# Editing a minibinder against a sigma-70 region 2 domain

The target, an RNA polymerase sigma-70 region 2 domain-containing protein from Sphingomonadales: MRADGVTLGRLMAEAQRGDRRAYAQLLQECAGWLKRFYGRRVPPCQIDDLIQETLMSVHGKRATYDPTRPFLPWLAAIARCSPSAPMAQI

The starting design, a 93-residue minibinder: MKRKRKSRLPTKWIPKFDYAFDQGKGLDGEDAKILVEQFEKSAGVPAEIYAKYLKKLPKKNALRILAFLLARAGDNPEKAEKVREIMRLVRKR

The target's site is helical. It combines nonpolar residues (A24, L27, A31, I51, L55, M56) and polar ones (Y23, Q28, Q52, H59) with basic R20 and R62 and acidic D48, D49 and E53. The binder meets it mainly through helices 4 and 5 and the loop between them.

All structures and outcomes here are computed predictions about the interface, not measurements. Each variant is built from, and compared with, the best design so far, called the reference.

## A80I + M87L

In binder helix 5, A80 grazes target M56 and H59, while M87 rests against target Q52 and M56. What do two branched side chains do here?

The variant outperforms the start in silico and becomes the reference. I80 settles against H59, L87 keeps methionine's partners, and binder V83 now meets M56. Closer nonpolar packing probably helps, though neither edit can be credited alone.

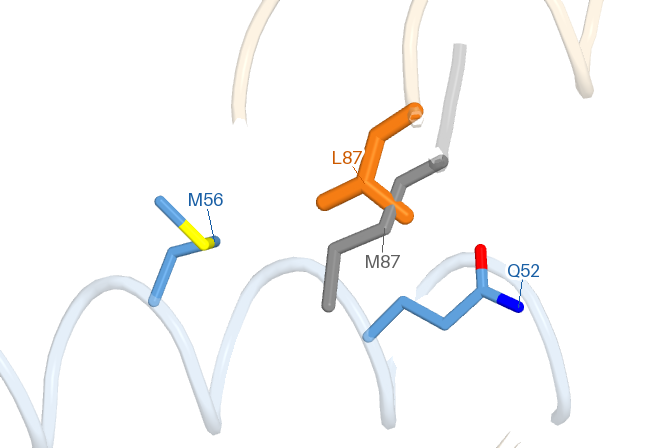
M87L beside target Q52 and M56, with the old side chain gray, the new one orange and target residues blue. Here and below, any dashes link polar atoms that lie close in one sampled model; the discussion ignores those that don't recur across predictions.

## E37K + R72L

Binder E37, in helix 2, has no lasting target contact, and R72, in helix 4, sits near the like charge of target R20. Does changing both charges matter?

In silico, the variant is level with the reference, which stays. K37 finds no partner, and L72 only brushes R20. Any relief from repulsion may be too small or offset by the other edit.

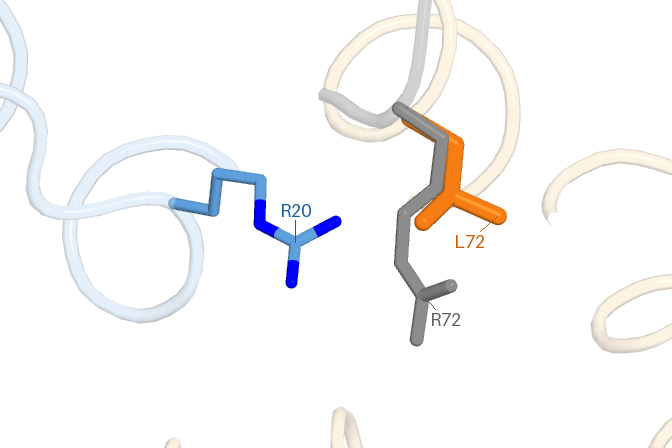
R72L near target R20.

## L66N

L66, in binder helix 4, only skims target Q52. Can it become polar?

This variant underperforms in silico by a wide margin. N66 makes no stable target contact. The interface hardly explains the drop; perhaps a hydrophobic residue here supports the binder's own fold.

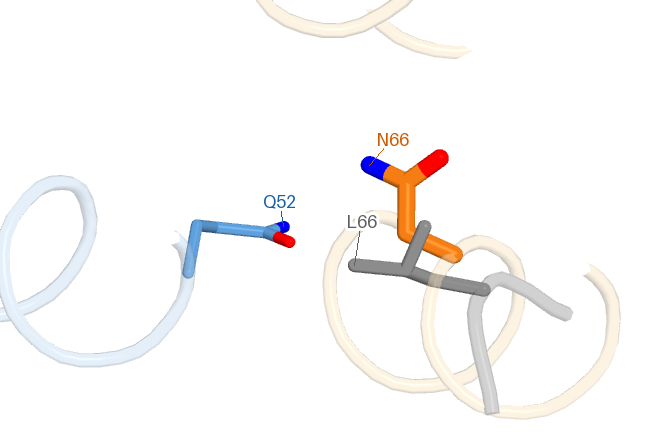
L66N near target Q52.

## L63K + G74A

Binder L63, in helix 4, lightly touches target A31 and L55. The backbone of loop residue G74 hydrogen-bonds to target H59 and R62. How do an added charge and an added methyl group fare?

They heavily underperform in silico, and the complex cannot be modelled reliably. Lysine may suit its nonpolar neighbours poorly, or alanine may strain the loop, but the effects are inseparable.

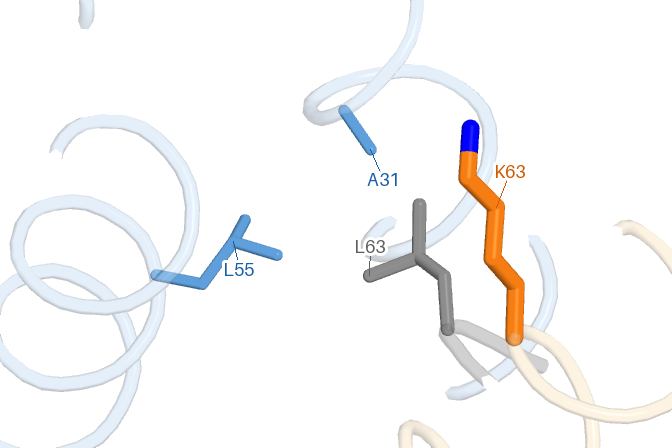
L63K near target A31 and L55.

## R91Y

R91, in binder helix 5, forms salt bridges with target D49 and E53. Can an aromatic ring stand in?

Tyrosine underperforms arginine in silico. Y91 lies against target Q52, but the salt bridges are gone, suggesting that this acidic patch prefers a positive partner.

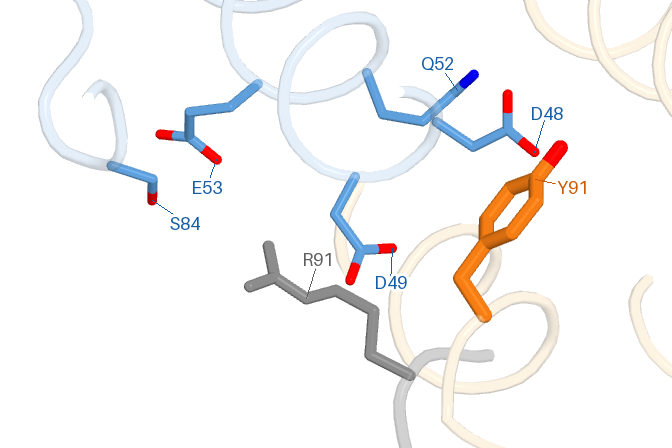
R91Y among target D48, D49, Q52, E53 and S84.

## A71Y + I80Y

Binder A71, in helix 4, contacts target R20, and I80 contacts target H59. What happens with tyrosine at both?

The pair falls far short, underperforming the reference in silico. Y71 hydrogen-bonds to the target's G18 backbone and Y80 to its M56 backbone, yet binder E40 loses its salt bridge to R20. The bulky rings may unsettle the fit more than their new bonds repay.

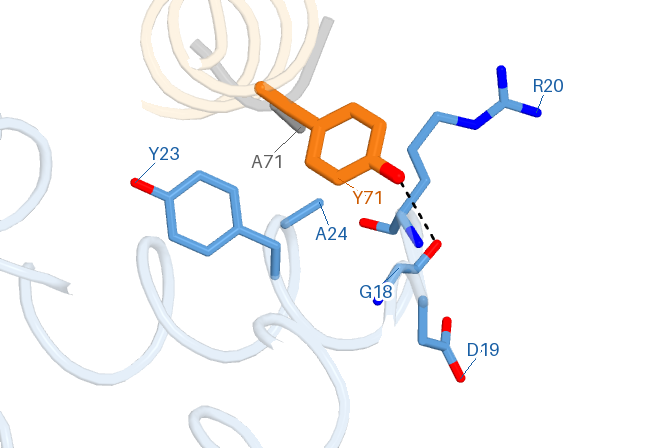
A71Y beside target G18, D19, R20, Y23 and A24.

## F68L + L70A

In binder helix 4, F68 leans on target A24, and L70 spans target L27, M56 and H59. Can both shrink?

The variant greatly underperforms in silico, with no dependable placement on the target. Trimming L70 plausibly leaves a hollow in the middle of the interface, although F68L may contribute.

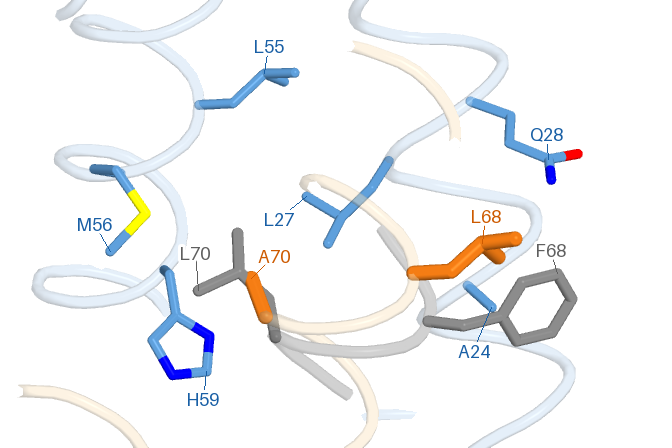
L70A and F68L facing target A24, L27, Q28, L55, M56 and H59.

## D75W + L87Y

The binder's loop residue D75 forms a salt bridge with target R62, while L87 nestles against target Q52 and M56. Do large aromatics suit these places?

In silico they underperform severely, leaving the binding arrangement uncertain. Tryptophan cannot supply the negative charge, and tyrosine may crowd M56; either could be responsible.

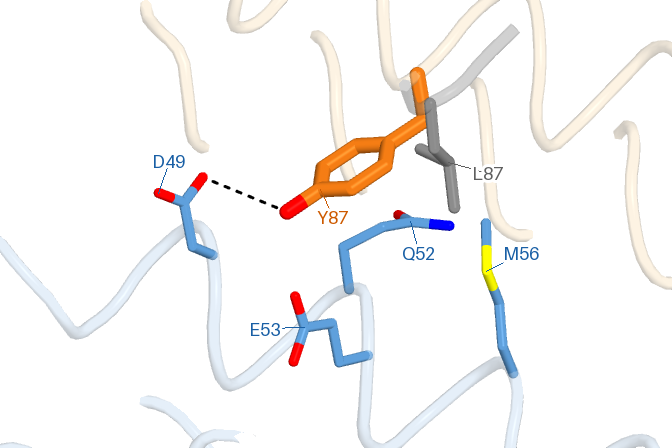
L87Y near target D49, Q52, E53 and M56.

## L66I + F68I

Binder L66 skims target Q52, and F68 contacts target A24. What does isoleucine do at both?

Little changes in silico, and the reference is kept. I66 has no persistent target contact, and I68 just reaches A24. The ring at 68 seems dispensable. Since I66 and N66 both lack contacts, their difference fits a role for hydrophobicity within the binder.

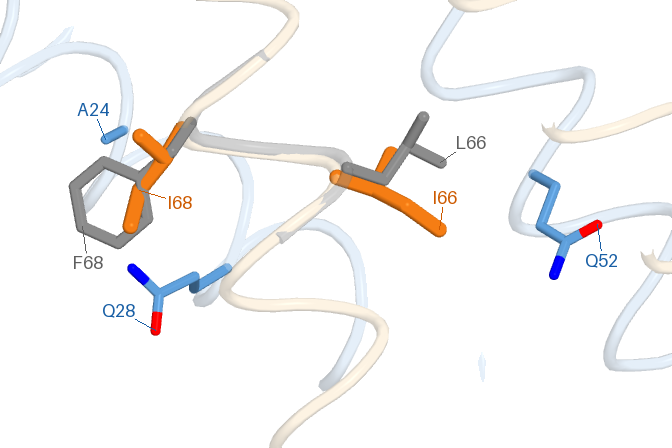
F68I and L66I near target A24, Q28 and Q52.

## E40Y + G74S

E40, in binder helix 2, pairs with target R20, and G74 offers its backbone to target H59 and R62. How do tyrosine and serine compare?

Together they underperform in silico. S74 preserves the backbone hydrogen bonds, whereas Y40 has no regular target partner. The lost salt bridge is a likely cause, though serine could carry its own cost.

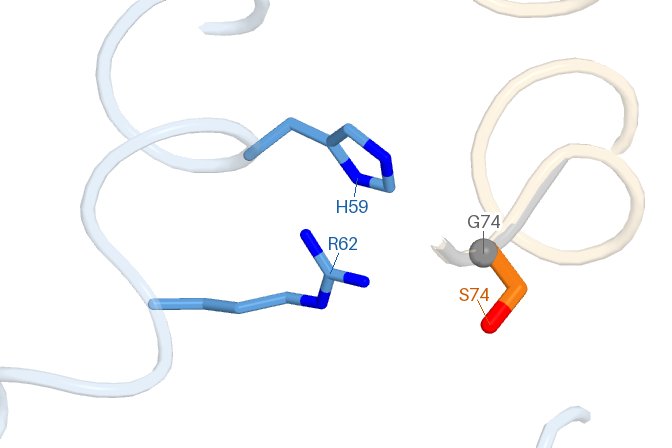
G74S beside target H59 and R62.

## E81R

E81, in binder helix 5, makes no consistent target contact. Does reversing its charge register?

The variant roughly ties the reference in silico and is not kept. R81 also stays clear of the target, which probably explains the tolerance.

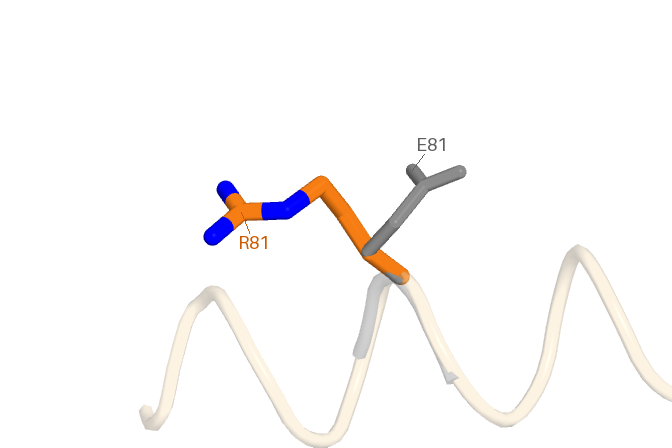
E81R, with no target residue close enough to draw.

## D75Q

Binder D75 is the salt-bridge partner of target R62. Will a neutral polar side chain serve?

Glutamine underperforms sharply in silico. Q75 makes only glancing contact with R62. This single edit suggests that the charge pair matters, although aspartate may also help shape the loop.

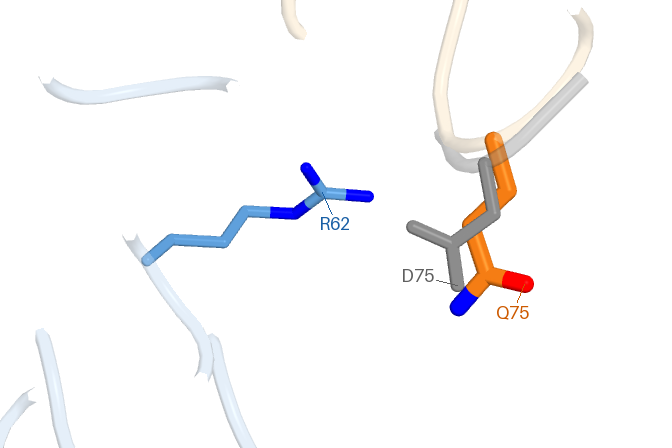
D75Q beside target R62.

## A67G

A67, in binder helix 4, sits against target L27. What follows from removing its methyl group?

The result in silico is essentially unchanged, so alanine stays. G67 faintly touches target Y23, A24 and L27, while binder R64 gains a hydrogen bond to target Q25 and binder F68 meets target R21. These adjustments may compensate for the lost packing.

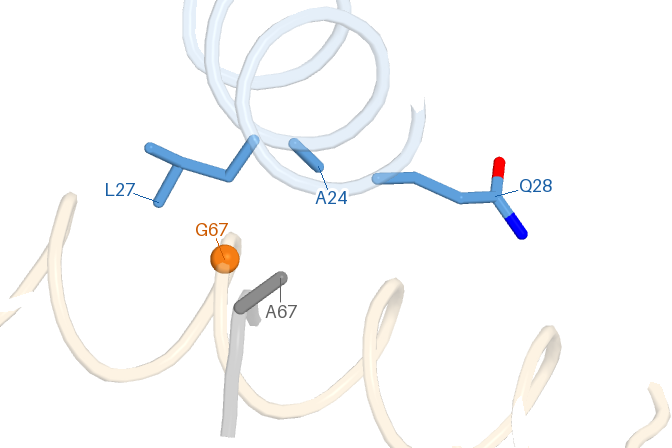
A67G near target A24, L27 and Q28.

## L70A + R72E

Binder L70 bridges target L27, M56 and H59, while R72 lies near target R20. What comes of a smaller side chain plus a reversed charge?

The combination underperforms badly in silico and yields no trustworthy complex. Glutamate could in principle attract R20, so suspicion falls on L70A, shared with an earlier variant that fared similarly.

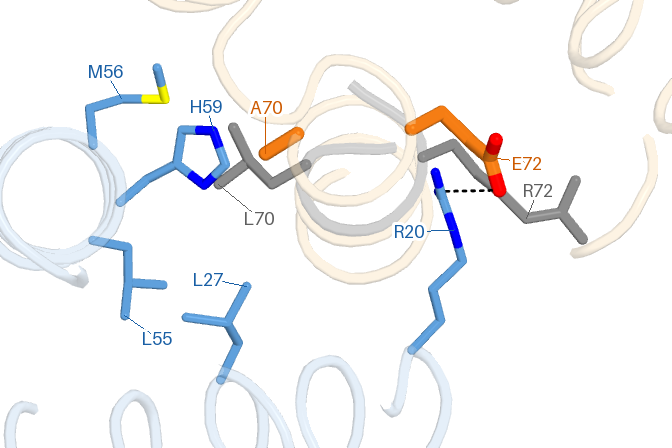
L70A and R72E near target R20, L27, L55, M56 and H59.

## R72V

Binder R72 still places a positive charge near target R20. What does valine alone do?

It outperforms the reference in silico and is carried forward as the new one. V72 touches R20 only lightly, so reduced repulsion is a likelier explanation than packing. R72L also removed that charge without a gain, so either side-chain shape matters or the accompanying E37K masked a benefit.

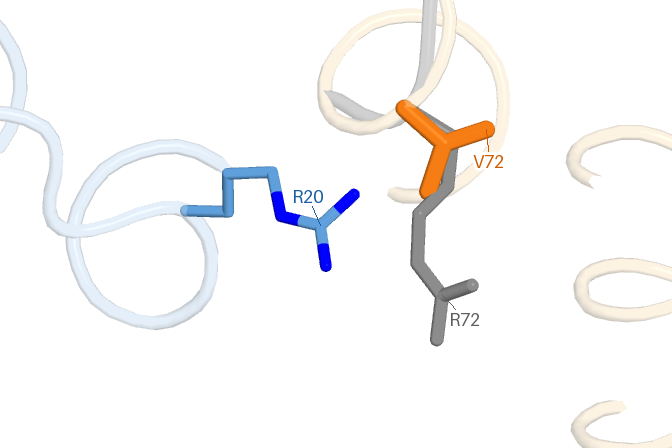
R72V near target R20.

## L87P

Binder L87 contacts target Q52 and M56 from helix 5. How does proline behave there?

The variant underperforms the reference substantially in silico. P87 keeps Q52 but loses M56, binder V83 also leaves M56, and binder R91 loses its salt bridge to target E53. Proline cannot donate a backbone hydrogen bond and probably distorts the helix.

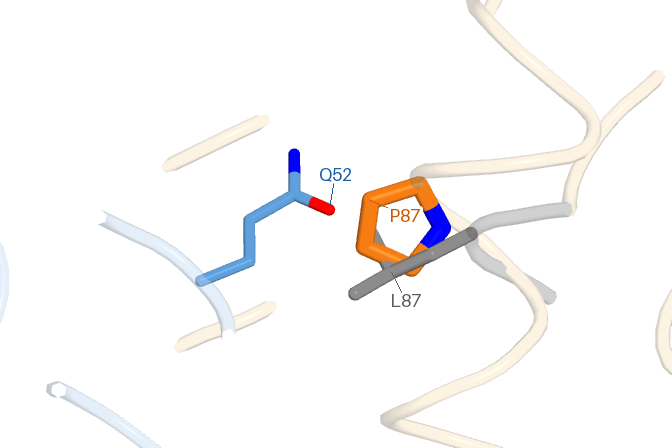
L87P near target Q52, with the old binder laid onto the new pose.

## E40K + L70G

Binder E40 pairs with target R20, and L70 covers target L27, M56 and H59. What do lysine and glycine make of these roles?

The variant underperforms drastically in silico, and its position on the target is unresolved. Lysine would likely repel R20, while glycine removes the central side chain and can weaken a helix. Their shares are unknown.

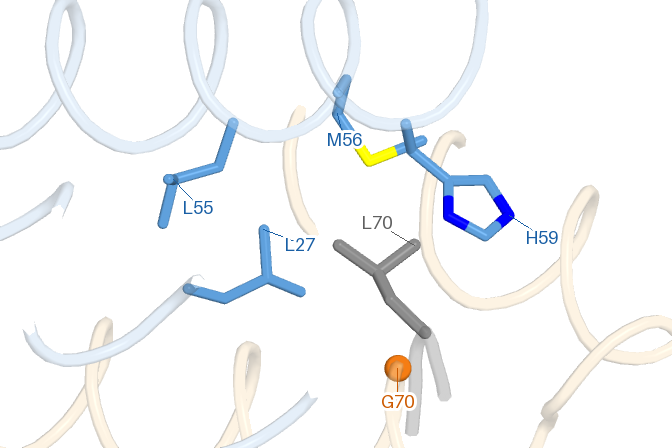
L70G near target L27, L55, M56 and H59, with the variant laid onto the earlier design's pose.

## What this target wants from a binder

The best design carries A80I + M87L + R72V. It far outperforms the start in silico, and its interface is predicted with confidence.

Its sequence: MKRKRKSRLPTKWIPKFDYAFDQGKGLDGEDAKILVEQFEKSAGVPAEIYAKYLKKLPKKNALRILAFLLAVAGDNPEKIEKVREILRLVRKR

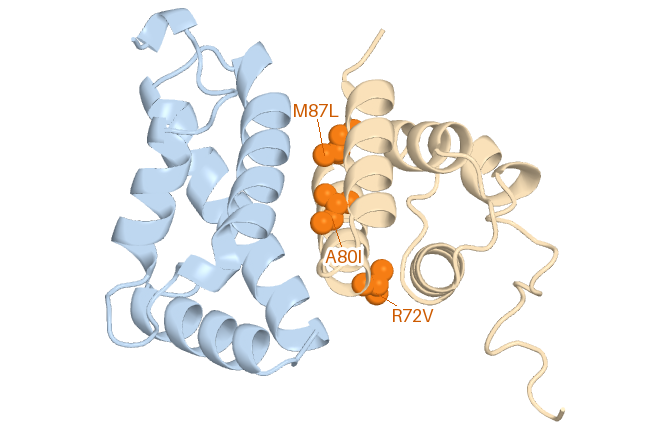
The final complex, with the target pale blue, the binder pale orange and side chains that differ from the start as orange spheres.

The predictions favor a nonpolar core over target L27, M56 and H59, supplied by binder L70, I80, V83 and L87. Every variant that shrinks L70 fares far worse, although each includes a second edit.

Around that core, they favor complementary charges: binder D75 for target R62, binder R91 for the target's D49/E53 patch and, less cleanly tested, binder E40 for target R20. Binder K59 pairs with target D48 but is never varied. The backbone at binder position 74 holds target H59 and R62, while valine is preferred to arginine at 72.

Binder position 66 appears to need a hydrophobic side chain, whereas 67, 68 and 81 tolerate some change. The predictions disfavor proline at 87, lost salt bridges, and the paired bulky aromatics tried at 71 and 80 or at 75 and 87.